# Reading a nanobody interface on a CBS domain protein, one mutant at a time

An aspartate on a helix is the most distinctive feature of this site: a lone negative charge beside a loop that offers mostly backbone and small side chains, with a greasy patch close by. A binder has to satisfy all three. The target is a CBS domain-containing protein from Natranaerobiales; CBS domains usually occur in pairs, and many bind adenosine nucleotides. The binder is a nanobody, numbered here sequentially along its chain, not by an antibody scheme.

Target sequence: MFARDIMTKELITVSPETTVDQAAKIMSEKNISGLPVIDEDNRIMGIVTEGDLLGKHKKIDPPGYIEFLGGIIFTESQDEYFEQLQKYVATKVVQLMSTDVVTVTPDTPVEELPTLMDQKEIKRVLVTEKGKLIGIVSRADVIRALS

Starting nanobody sequence: QVQLVESGGGLVQAGDSLRLSCAASGRTFSDANIGWFRQALGKEREFVAVITSSFDATYYTDSVKGRFTISRDNAKNTVYLQMNSLKPEDTAVYYCARTLSTRMPFMLPGVGYDYWGQGTQVTVSS

Predicted complex (target, then binder):
Amino acid sequence: MFARDIMTKELITVSPETTVDQAAKIMSEKNISGLPVIDEDNRIMGIVTEGDLLGKHKKIDPPGYIEFLGGIIFTESQDEYFEQLQKYVATKVVQLMSTDVVTVTPDTPVEELPTLMDQKEIKRVLVTEKGKLIGIVSRADVIRALS
Amino acid sequence: QVQLVESGGGLVQAGDSLRLSCAASGRTFSDANIGWFRQALGKEREFVAVITSSFDATYYTDSVKGRFTISRDNAKNTVYLQMNSLKPEDTAVYYCARTLSTRMPFMLPGVGYDYWGQGTQVTVSS
């Protein structure tokens, strides 16, 4: 049993021009935590996750509070507040995405996927052929296949 | 040590083309994201284009899309920026930059780029 046998072929992807709000909406509506970012030629550019959109690695302690989908956070000083606000209101996923994309081939044995996901600390792995995205395998896909 | 050297700048008329080159000493270009940035007089340095290390995917700022093309020649350890249909607004010092980091926005100048060229002047007269 190989990655091609269990992968999701109906791919939900975004372009580098997709806004943070649009990506967050897709993730919520489709109940998924990560979106591949692909160019016009279906080549992988990167991946954006819920964590990327929420800015969870930043510590902000603002004097006021503004709630906005996409993780708007405040600071105590005007300069710090403005800089951090600019980072959280980044309008396009290309500005937030990771370019360290974990991929496998369609011929990758399913038994190898749990170890890879644990070692790379990822919940999804992308299946590529000749640099193009052809599928996605989640932890749930692997569990179903091995049970 | 890695050095990045831009070349190909000059004075041209609006509508002309130029090809910028970014050559690296060393072996680092094939594994790196390579970006072009520009800084016009009195303005902040801004993103122009990038080519990724994974799959050579490209991305461009809106004002140059369709006119500029970034490409990579790993055998020559060189990245090119083909600039067509140049406008006076394209007048700037153009810099190439490299990053191996994958956790930082590669469209922001000075964030995560570990090597920068000295820059090459492009001047487009009307």

The structures are computed, and every effect on binding is likewise a calculation, taken from how a structure prediction model rated the interface. Nothing here is measured, and whether any of these designs really binds is unknown.

The aspartate is target D52. In the starting model, binder R103, in CDR3, forms a salt bridge with it and also hydrogen-bonds to and packs against target S98. Next to R103, binder T102 bonds through its backbone to target S98 and T99. Binder F106 and M107 lie against target V94, with F106 also reaching M97 and T99. From CDR2, binder F55 covers target I44, T103 and G131, A57 meets M45, and Y59 packs on P16, E17, M45 and V94 while hydrogen-bonding to E17. Binder D62 sits near E17, a pairing of like charges.

Each mutant below is compared with the running best, which is at first the starting design.

## Y59N + R103N

Both replacements put asparagine at a contact residue. Y59 is the CDR2 tyrosine that packs on target P16, E17, M45 and V94 and hydrogen-bonds to E17. R103 is the CDR3 arginine paired with target D52 and touching S98.

Under the Y59N + R103N variant, interaction with the target is predicted to be clearly disfavoured. The running best stays as it is. The model does not place this mutant reliably, so no new contacts can be read. A likely reason is that asparagine is smaller than tyrosine and, unlike arginine, has no charge to offer D52; the pair cannot show which loss matters more.

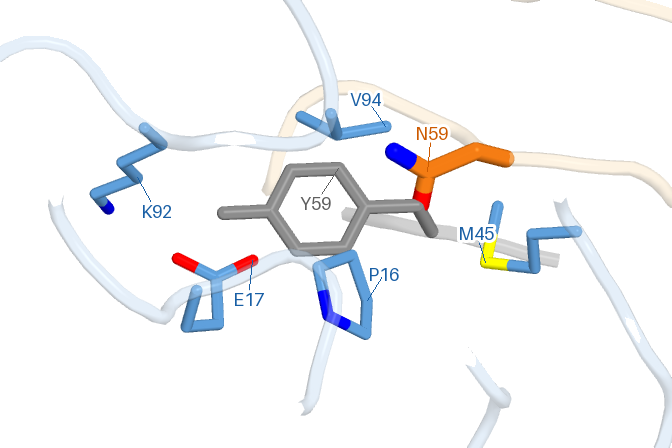
Close-up of Y59N, with the old side chain in gray, the new one in orange, and target residues including P16, E17, M45 and V94 in blue. Only one of the repeated predictions is pictured each time, with dashes for its possible hydrogen bonds; some don't hold up in repeat predictions, and the text doesn't count them.

## F29L + F55V

F29, in CDR1, has no steady contact with the target. F55, in CDR2, packs on target I44, T103 and G131. Both replacements exchange an aromatic side chain for a smaller aliphatic one.

There is reason to expect that F29L + F55V makes binding to the target stronger, by a plain margin, and both replacements are carried forward. L29 still touches nothing steadily, while V55 packs on target I44 and M45. The pose shifts: binder T52 now packs on target T99, and the S54 side chain hydrogen-bonds to the backbone of V101. Perhaps the smaller valine lets CDR2 sit differently, though the two replacements are not tested apart.

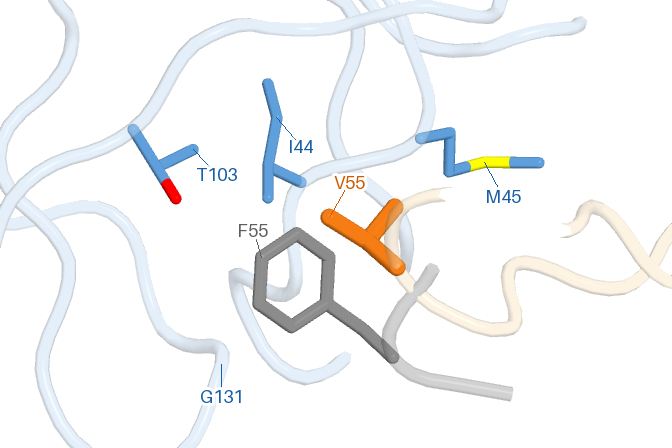
Close-up of F55V, with target residues I44, M45, T103 and G131.

## T52Q + S54A

These replacements fall on two CDR2 residues of the running best. T52 packs on target T99, and the side chain of S54 hydrogen-bonds to the backbone of V101. Glutamine is longer than threonine; alanine is serine without its hydroxyl.

Annotation for the binder: T52Q + S54A is predicted to make it bind the target far worse. Neither replacement is kept. The mutant's pose is too uncertain to yield contacts, but alanine's side chain cannot make the hydrogen bond that serine makes, which probably contributes.

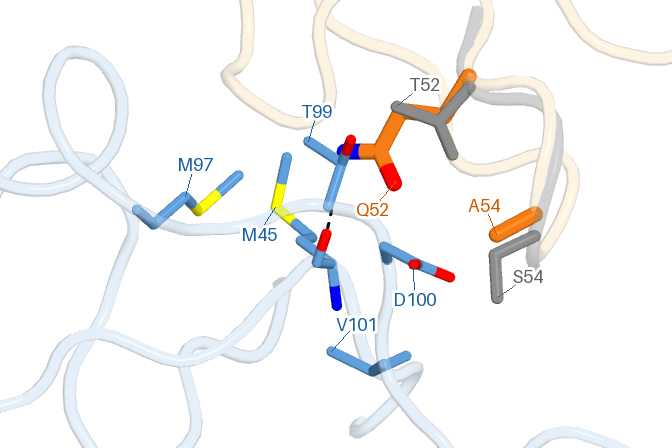
Close-up of T52Q and S54A, with target residues including T99, D100 and V101.

## S54K + R103L

S54 again holds the backbone of target V101 through its side chain. R103 keeps its salt bridge with D52, packs on S98, and now hydrogen-bonds through its side chain to the backbone of L96. One replacement adds a positive charge in CDR2; the other removes one from CDR3.

In computed models of the complex, the S54K + R103L mutant binds far less favorably than the running best, which is retained. No dependable arrangement emerges for the new side chains. The plainest inference is that leucine, being uncharged and apolar, leaves D52 without a partner, although lysine at 54 may also do harm.

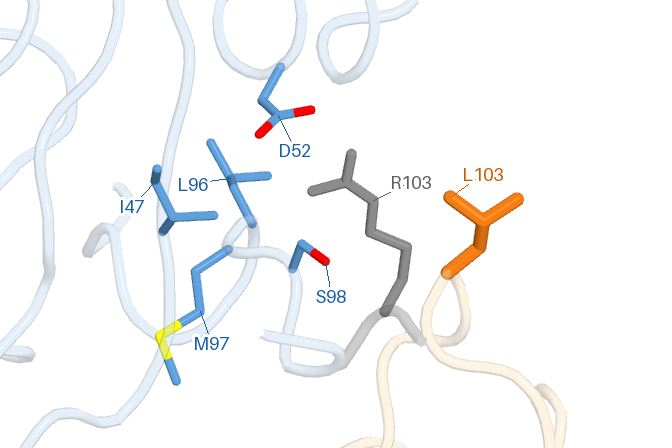
Close-up of R103L, laid onto the earlier design's pose, with target residues including D52, L96 and S98.

## T58L + S101G

T58, in CDR2, makes only slight contact with target M45, and S101, in CDR3, only grazes T99. Leucine brings a larger, apolar side chain to the first position; glycine removes the side chain from the second.

In the T58L + S101G mutant, the interaction with the target is predicted to be weakened, plainly though not by the largest margin. The running best is unchanged. The new pose is not trustworthy, and the slight contacts of the old residues do not explain the result. Glycine's added backbone flexibility may unsettle CDR3, but that is only a possibility.

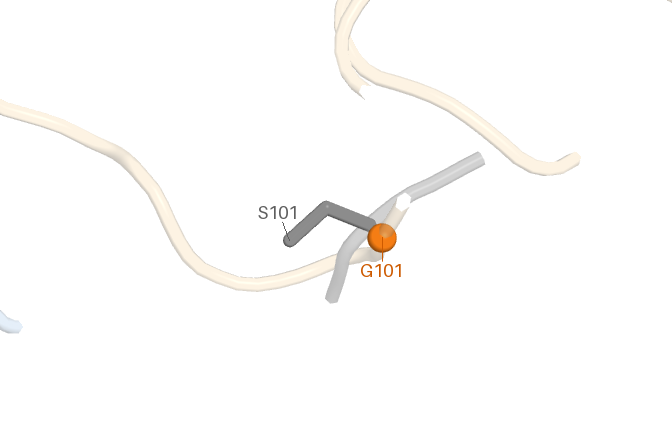
Close-up of S101G, where no target residue is close enough to be drawn.

## R103P + F106Y

R103 carries the contacts with target D52, L96 and S98. F106, further along CDR3, now makes only light contact with V94. Proline is rigid and uncharged; tyrosine is phenylalanine with a hydroxyl added.

Under the R103P + F106Y variant, interaction with the target is predicted to be strongly disfavoured, and neither replacement goes forward. The model gives no firm placement for either residue. Proline cannot supply the positive charge that pairs with D52, which is a reasonable explanation, while the part played by tyrosine stays unresolved.

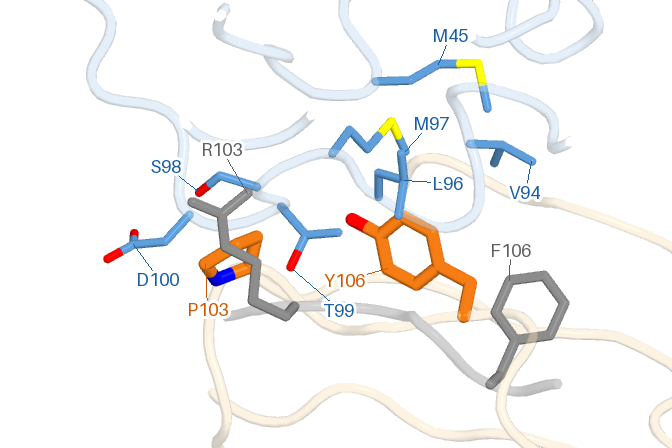
Close-up of R103P and F106Y, laid onto the earlier design's pose, with target residues including V94, L96 and S98.

## V55I + F106G

V55 packs on target I44 and M45, and F106 lies lightly against V94. Isoleucine is one carbon larger than valine and equally apolar. Glycine removes the aromatic ring altogether.

There is reason to expect that V55I + F106G makes binding to the target weaker, by a plain margin, so the running best keeps V55 and F106. With the pose unsettled, the contacts cannot assign the cause. Isoleucine's extra bulk may be unwelcome in a close-packed spot, but the glycine could equally be responsible.

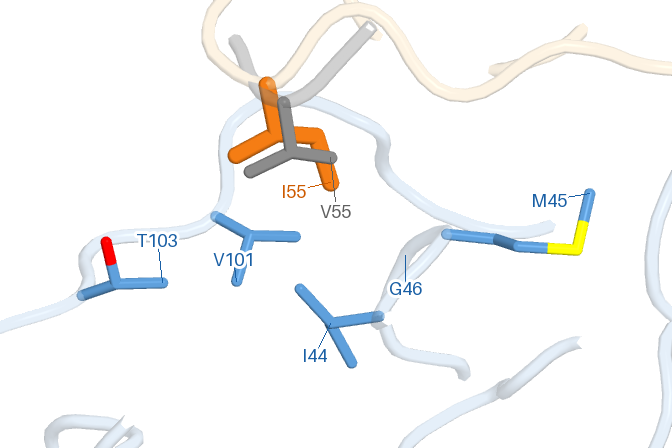
Close-up of V55I, with target residues including I44, M45 and V101.

## V55N + Y59W

V55 covers target I44 and M45. Y59 packs on P16, E17 and V94 and hydrogen-bonds to E17. The replacements put a polar side chain at 55 and a larger aromatic one at 59.

Annotation for the binder: V55N + Y59W is predicted to make it bind the target far worse. The running best stands. No reliable contacts are available for the mutant. Asparagine is a poor match for the apolar I44 and M45, and tryptophan is bulkier than tyrosine and lacks its hydroxyl; either could contribute.

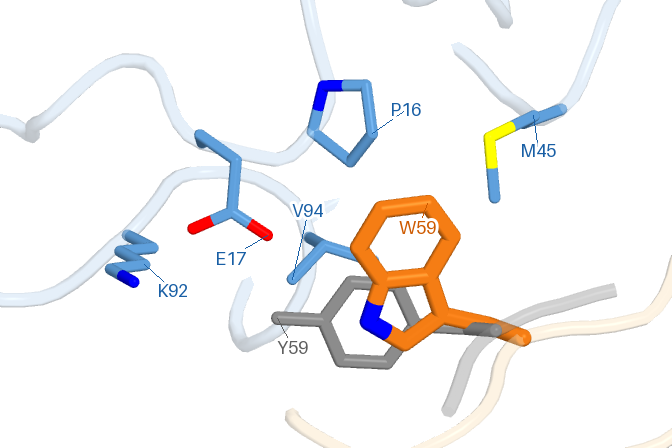
Close-up of Y59W, with target residues including P16, E17, M45 and V94.

## Y59L + T102Y

Y59 has the same contacts with target P16, E17 and V94. T102, in CDR3, packs on D100 and uses its backbone for two hydrogen bonds to T99, one of them to the T99 backbone. Leucine is apolar and has no ring; tyrosine is much larger than threonine.

In computed models of the complex, the Y59L + T102Y mutant binds far less favorably than the running best, and both replacements are dropped. The predicted placement is again unreliable. Leucine lacks the hydroxyl and the aromatic ring of Y59, a likely handicap, while the bulk of Y102 may disturb a closely held stretch of loop.

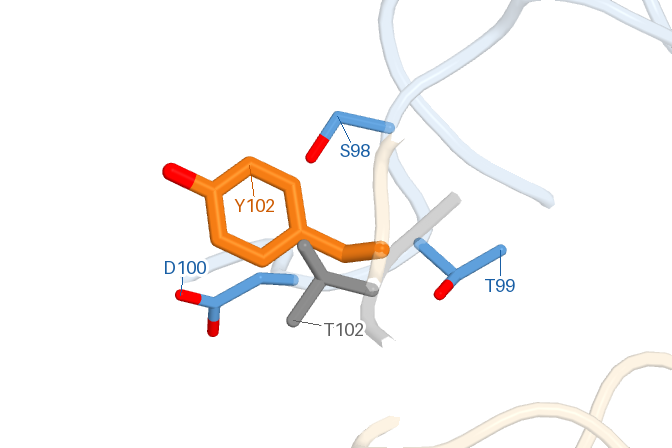
Close-up of T102Y, with target residues S98, T99 and D100.

## T58I + R103K

T58 touches target M45 only slightly. R103 has its salt bridge with D52, its hydrogen bond to the backbone of L96 and its packing on S98. Isoleucine is larger and apolar; lysine keeps the positive charge of arginine.

In the T58I + R103K mutant, the interaction with the target is predicted to be greatly weakened. Arginine stays at 103 and threonine at 58. The pose is not well enough determined to say what K103 touches. Lysine has fewer hydrogen-bonding groups than arginine, so charge alone may not be enough, although I58 shares the uncertainty.

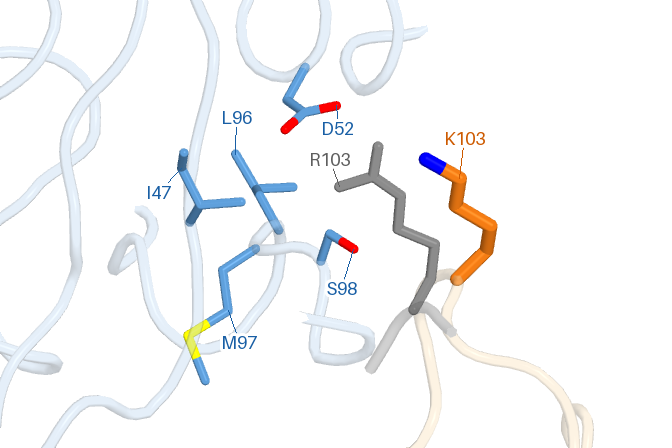
Close-up of R103K, laid onto the earlier design's pose, with target residues including D52, L96 and S98.

## P105G + F106E

These neighbors lie in CDR3. P105 is only loosely in touch with target Q95, and F106 with V94. The replacements exchange a rigid residue for the most flexible one, and an aromatic side chain for a negatively charged one.

Under the P105G + F106E variant, interaction with the target is predicted to be strongly favoured. Both replacements enter the running best. G105 forms a backbone-to-backbone hydrogen bond with target Q95, and binder M107 gains packing on T99. E106 has no steady contact, and Y59 loses its packing on E17 but keeps the hydrogen bond. Glycine's flexibility may help the loop reach Q95; what E106 adds cannot be told from the contacts.

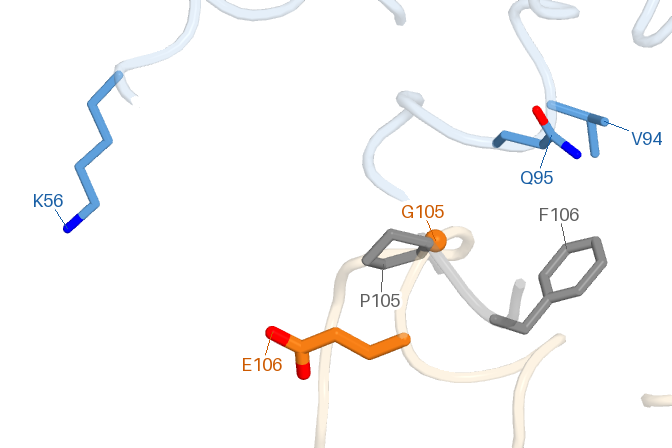
Close-up of P105G and F106E, with target residues K56, V94 and Q95.

## S54E + T58N

S54 still hydrogen-bonds through its side chain to the backbone of target V101, and T58 still makes slight contact with M45. Glutamate is longer than serine and negatively charged; asparagine is polar and uncharged.

There is reason to expect that S54E + T58N makes binding to the target much weaker. The running best is not altered. The mutant's contacts are not resolved with any confidence. A charged, longer side chain seems ill suited to the place of a small neutral one, but N58 may share the blame.

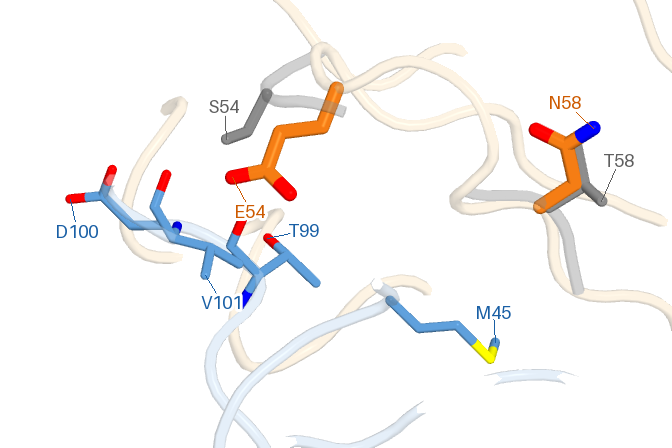
Close-up of S54E and T58N, laid onto the earlier design's pose, with target residues including M45, D100 and V101.

## N33V + G105Q

N33, in CDR1, lies at the margin of the interface near target T99. G105 makes the backbone-to-backbone hydrogen bond with Q95. Valine is apolar where asparagine is polar; glutamine gives position 105 a long side chain.

Annotation for the binder: N33V + G105Q is predicted to make it bind the target far worse. Both positions keep their earlier residues. The model offers no secure pose. Glutamine is bulkier and less flexible than glycine, which may cost the loop its fit against Q95, though V33 cannot be ruled out.

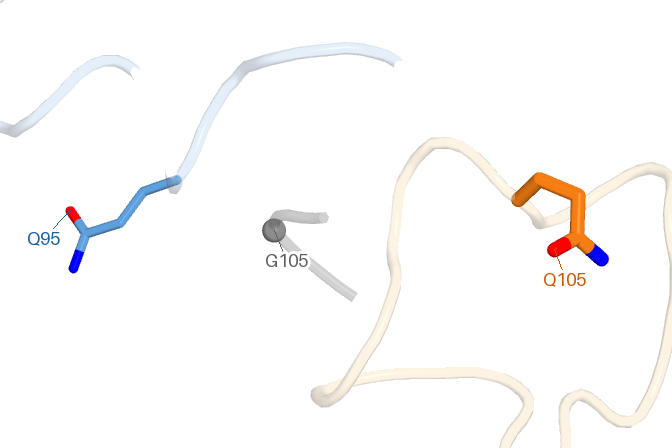
Close-up of G105Q, laid onto the earlier design's pose, with target residue Q95.

## Y59T + M104F

Y59 packs on target P16 and V94 and hydrogen-bonds to E17. M104, in CDR3, packs on V94, M97 and T99 and shares a backbone-to-backbone hydrogen bond with M97. Threonine retains a hydroxyl but is far smaller than tyrosine; phenylalanine is apolar like methionine, but its ring is stiff.

In computed models of the complex, the Y59T + M104F mutant binds far less favorably than the running best, which remains in place. New contacts cannot be assigned. Threonine is probably too small to cover what tyrosine covers, and a rigid ring may not follow the surface as flexible methionine does.

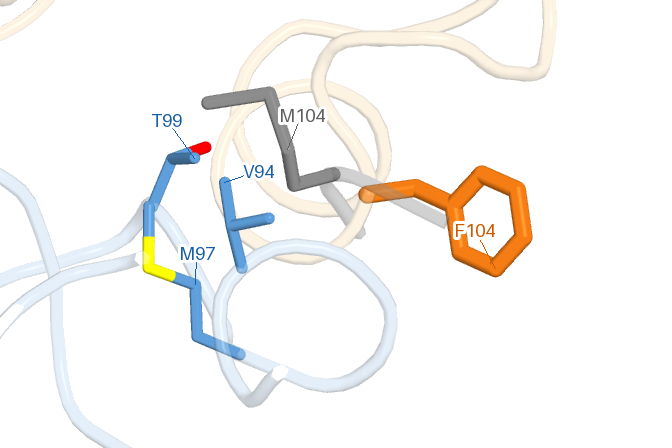
Close-up of M104F, laid onto the earlier design's pose, with target residues V94, M97 and T99.

## S54N + G110A

S54 makes its side-chain hydrogen bond to the backbone of target V101. G110, late in CDR3, has no steady contact with the target. Asparagine is a somewhat larger, uncharged polar residue; alanine adds a single methyl group.

In the S54N + G110A mutant, the interaction with the target is predicted to be strengthened, by a plain margin, and both replacements join the running best. N54 keeps the hydrogen bond to the V101 backbone, and A110 still touches nothing steadily. Asparagine evidently suits the same role in the model, but the contacts do not explain the gain.

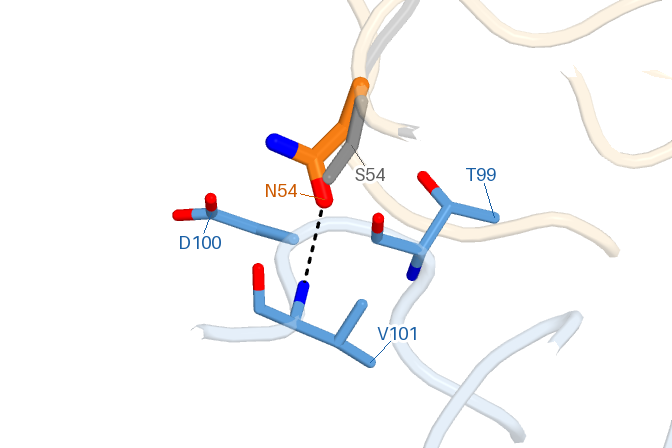
Close-up of S54N, with target residues T99, D100 and V101.

## Y59L + R103K

Y59 packs on target P16, M45 and V94 and hydrogen-bonds to E17. R103 has its salt bridge with D52, packs on H57 and S98, and hydrogen-bonds to H57 and to the backbone of L96. Leucine removes the ring and hydroxyl at 59; lysine preserves the charge at 103.

Under the Y59L + R103K variant, interaction with the target is predicted to be strongly disfavoured, and the running best holds. Here the new contacts can be read. L59 packs only on V94. K103 keeps the salt bridge with D52 and the packing on S98, but loses H57 and the L96 backbone. G105 bonds to the backbone of Q95, which does not offset the rest. The likely reason is that neither smaller set of contacts replaces the original, though their shares cannot be separated.

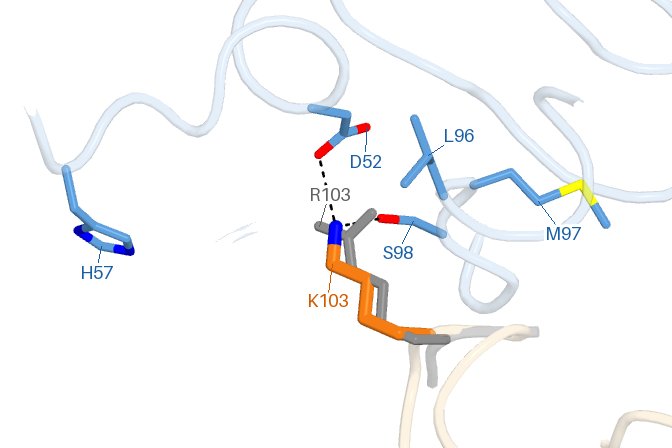
Close-up of R103K, with target residues D52, H57, L96, M97 and S98.

## The overall best design

The overall best is the S54N + G110A mutant, which also carries F29L, F55V, P105G and F106E. It is predicted to bind far better than the starting design, and its modelled interface is confident.

Final nanobody sequence: QVQLVESGGGLVQAGDSLRLSCAASGRTLSDANIGWFRQALGKEREFVAVITSNVDATYYTDSVKGRFTISRDNAKNTVYLQMNSLKPEDTAVYYCARTLSTRMGEMLPAVGYDYWGQGTQVTVSS

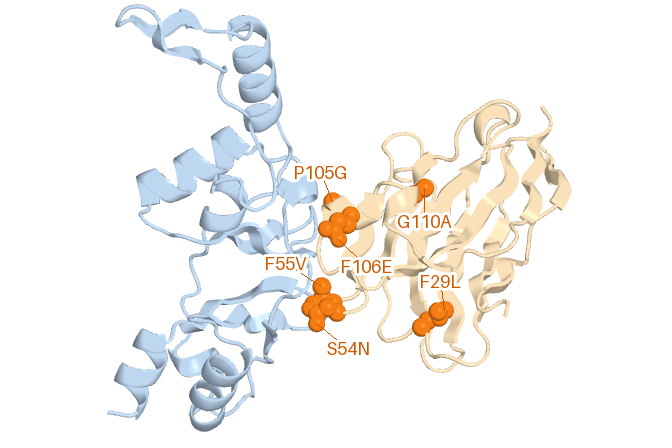
The whole final complex, with the target in pale blue, the binder in pale orange, and the side chains that differ from the start as orange spheres.

## What this target wants from a binder

The predictions favor an arginine at binder position 103, facing target D52. Asparagine, leucine, proline and lysine all appear there in weaker mutants, and lysine does so even with the salt bridge intact. The site seems to want arginine's wider hydrogen bonding as well as its charge. Every one of those mutants carries a second replacement, so the case is consistent but not isolated.

Position 59 favors tyrosine, which combines a ring packed on P16, M45 and V94 with a hydrogen bond to E17. Asparagine, tryptophan, leucine and threonine each lack part of that combination, and all occur in weaker pairs.

In CDR2, position 55 favors a compact apolar side chain against I44 and V101: valine does better than phenylalanine, while isoleucine and asparagine appear in weaker pairs. Position 54 favors a short, uncharged polar side chain that can bond to the V101 backbone. Serine and asparagine serve; alanine, lysine and glutamate accompany large predicted losses. Threonine is best left at 52 and 58, as far as paired mutants can show.

In CDR3, the stretch from 102 to 105 runs along the target's backbone from T99 to V94. The predictions favor keeping threonine at 102, flexible methionine at 104 and glycine at 105, and avoiding bulk at 102 and 105. Glutamate at 106 comes with the largest single improvement, but it arrives with G105 and touches nothing steadily, so its own value remains open.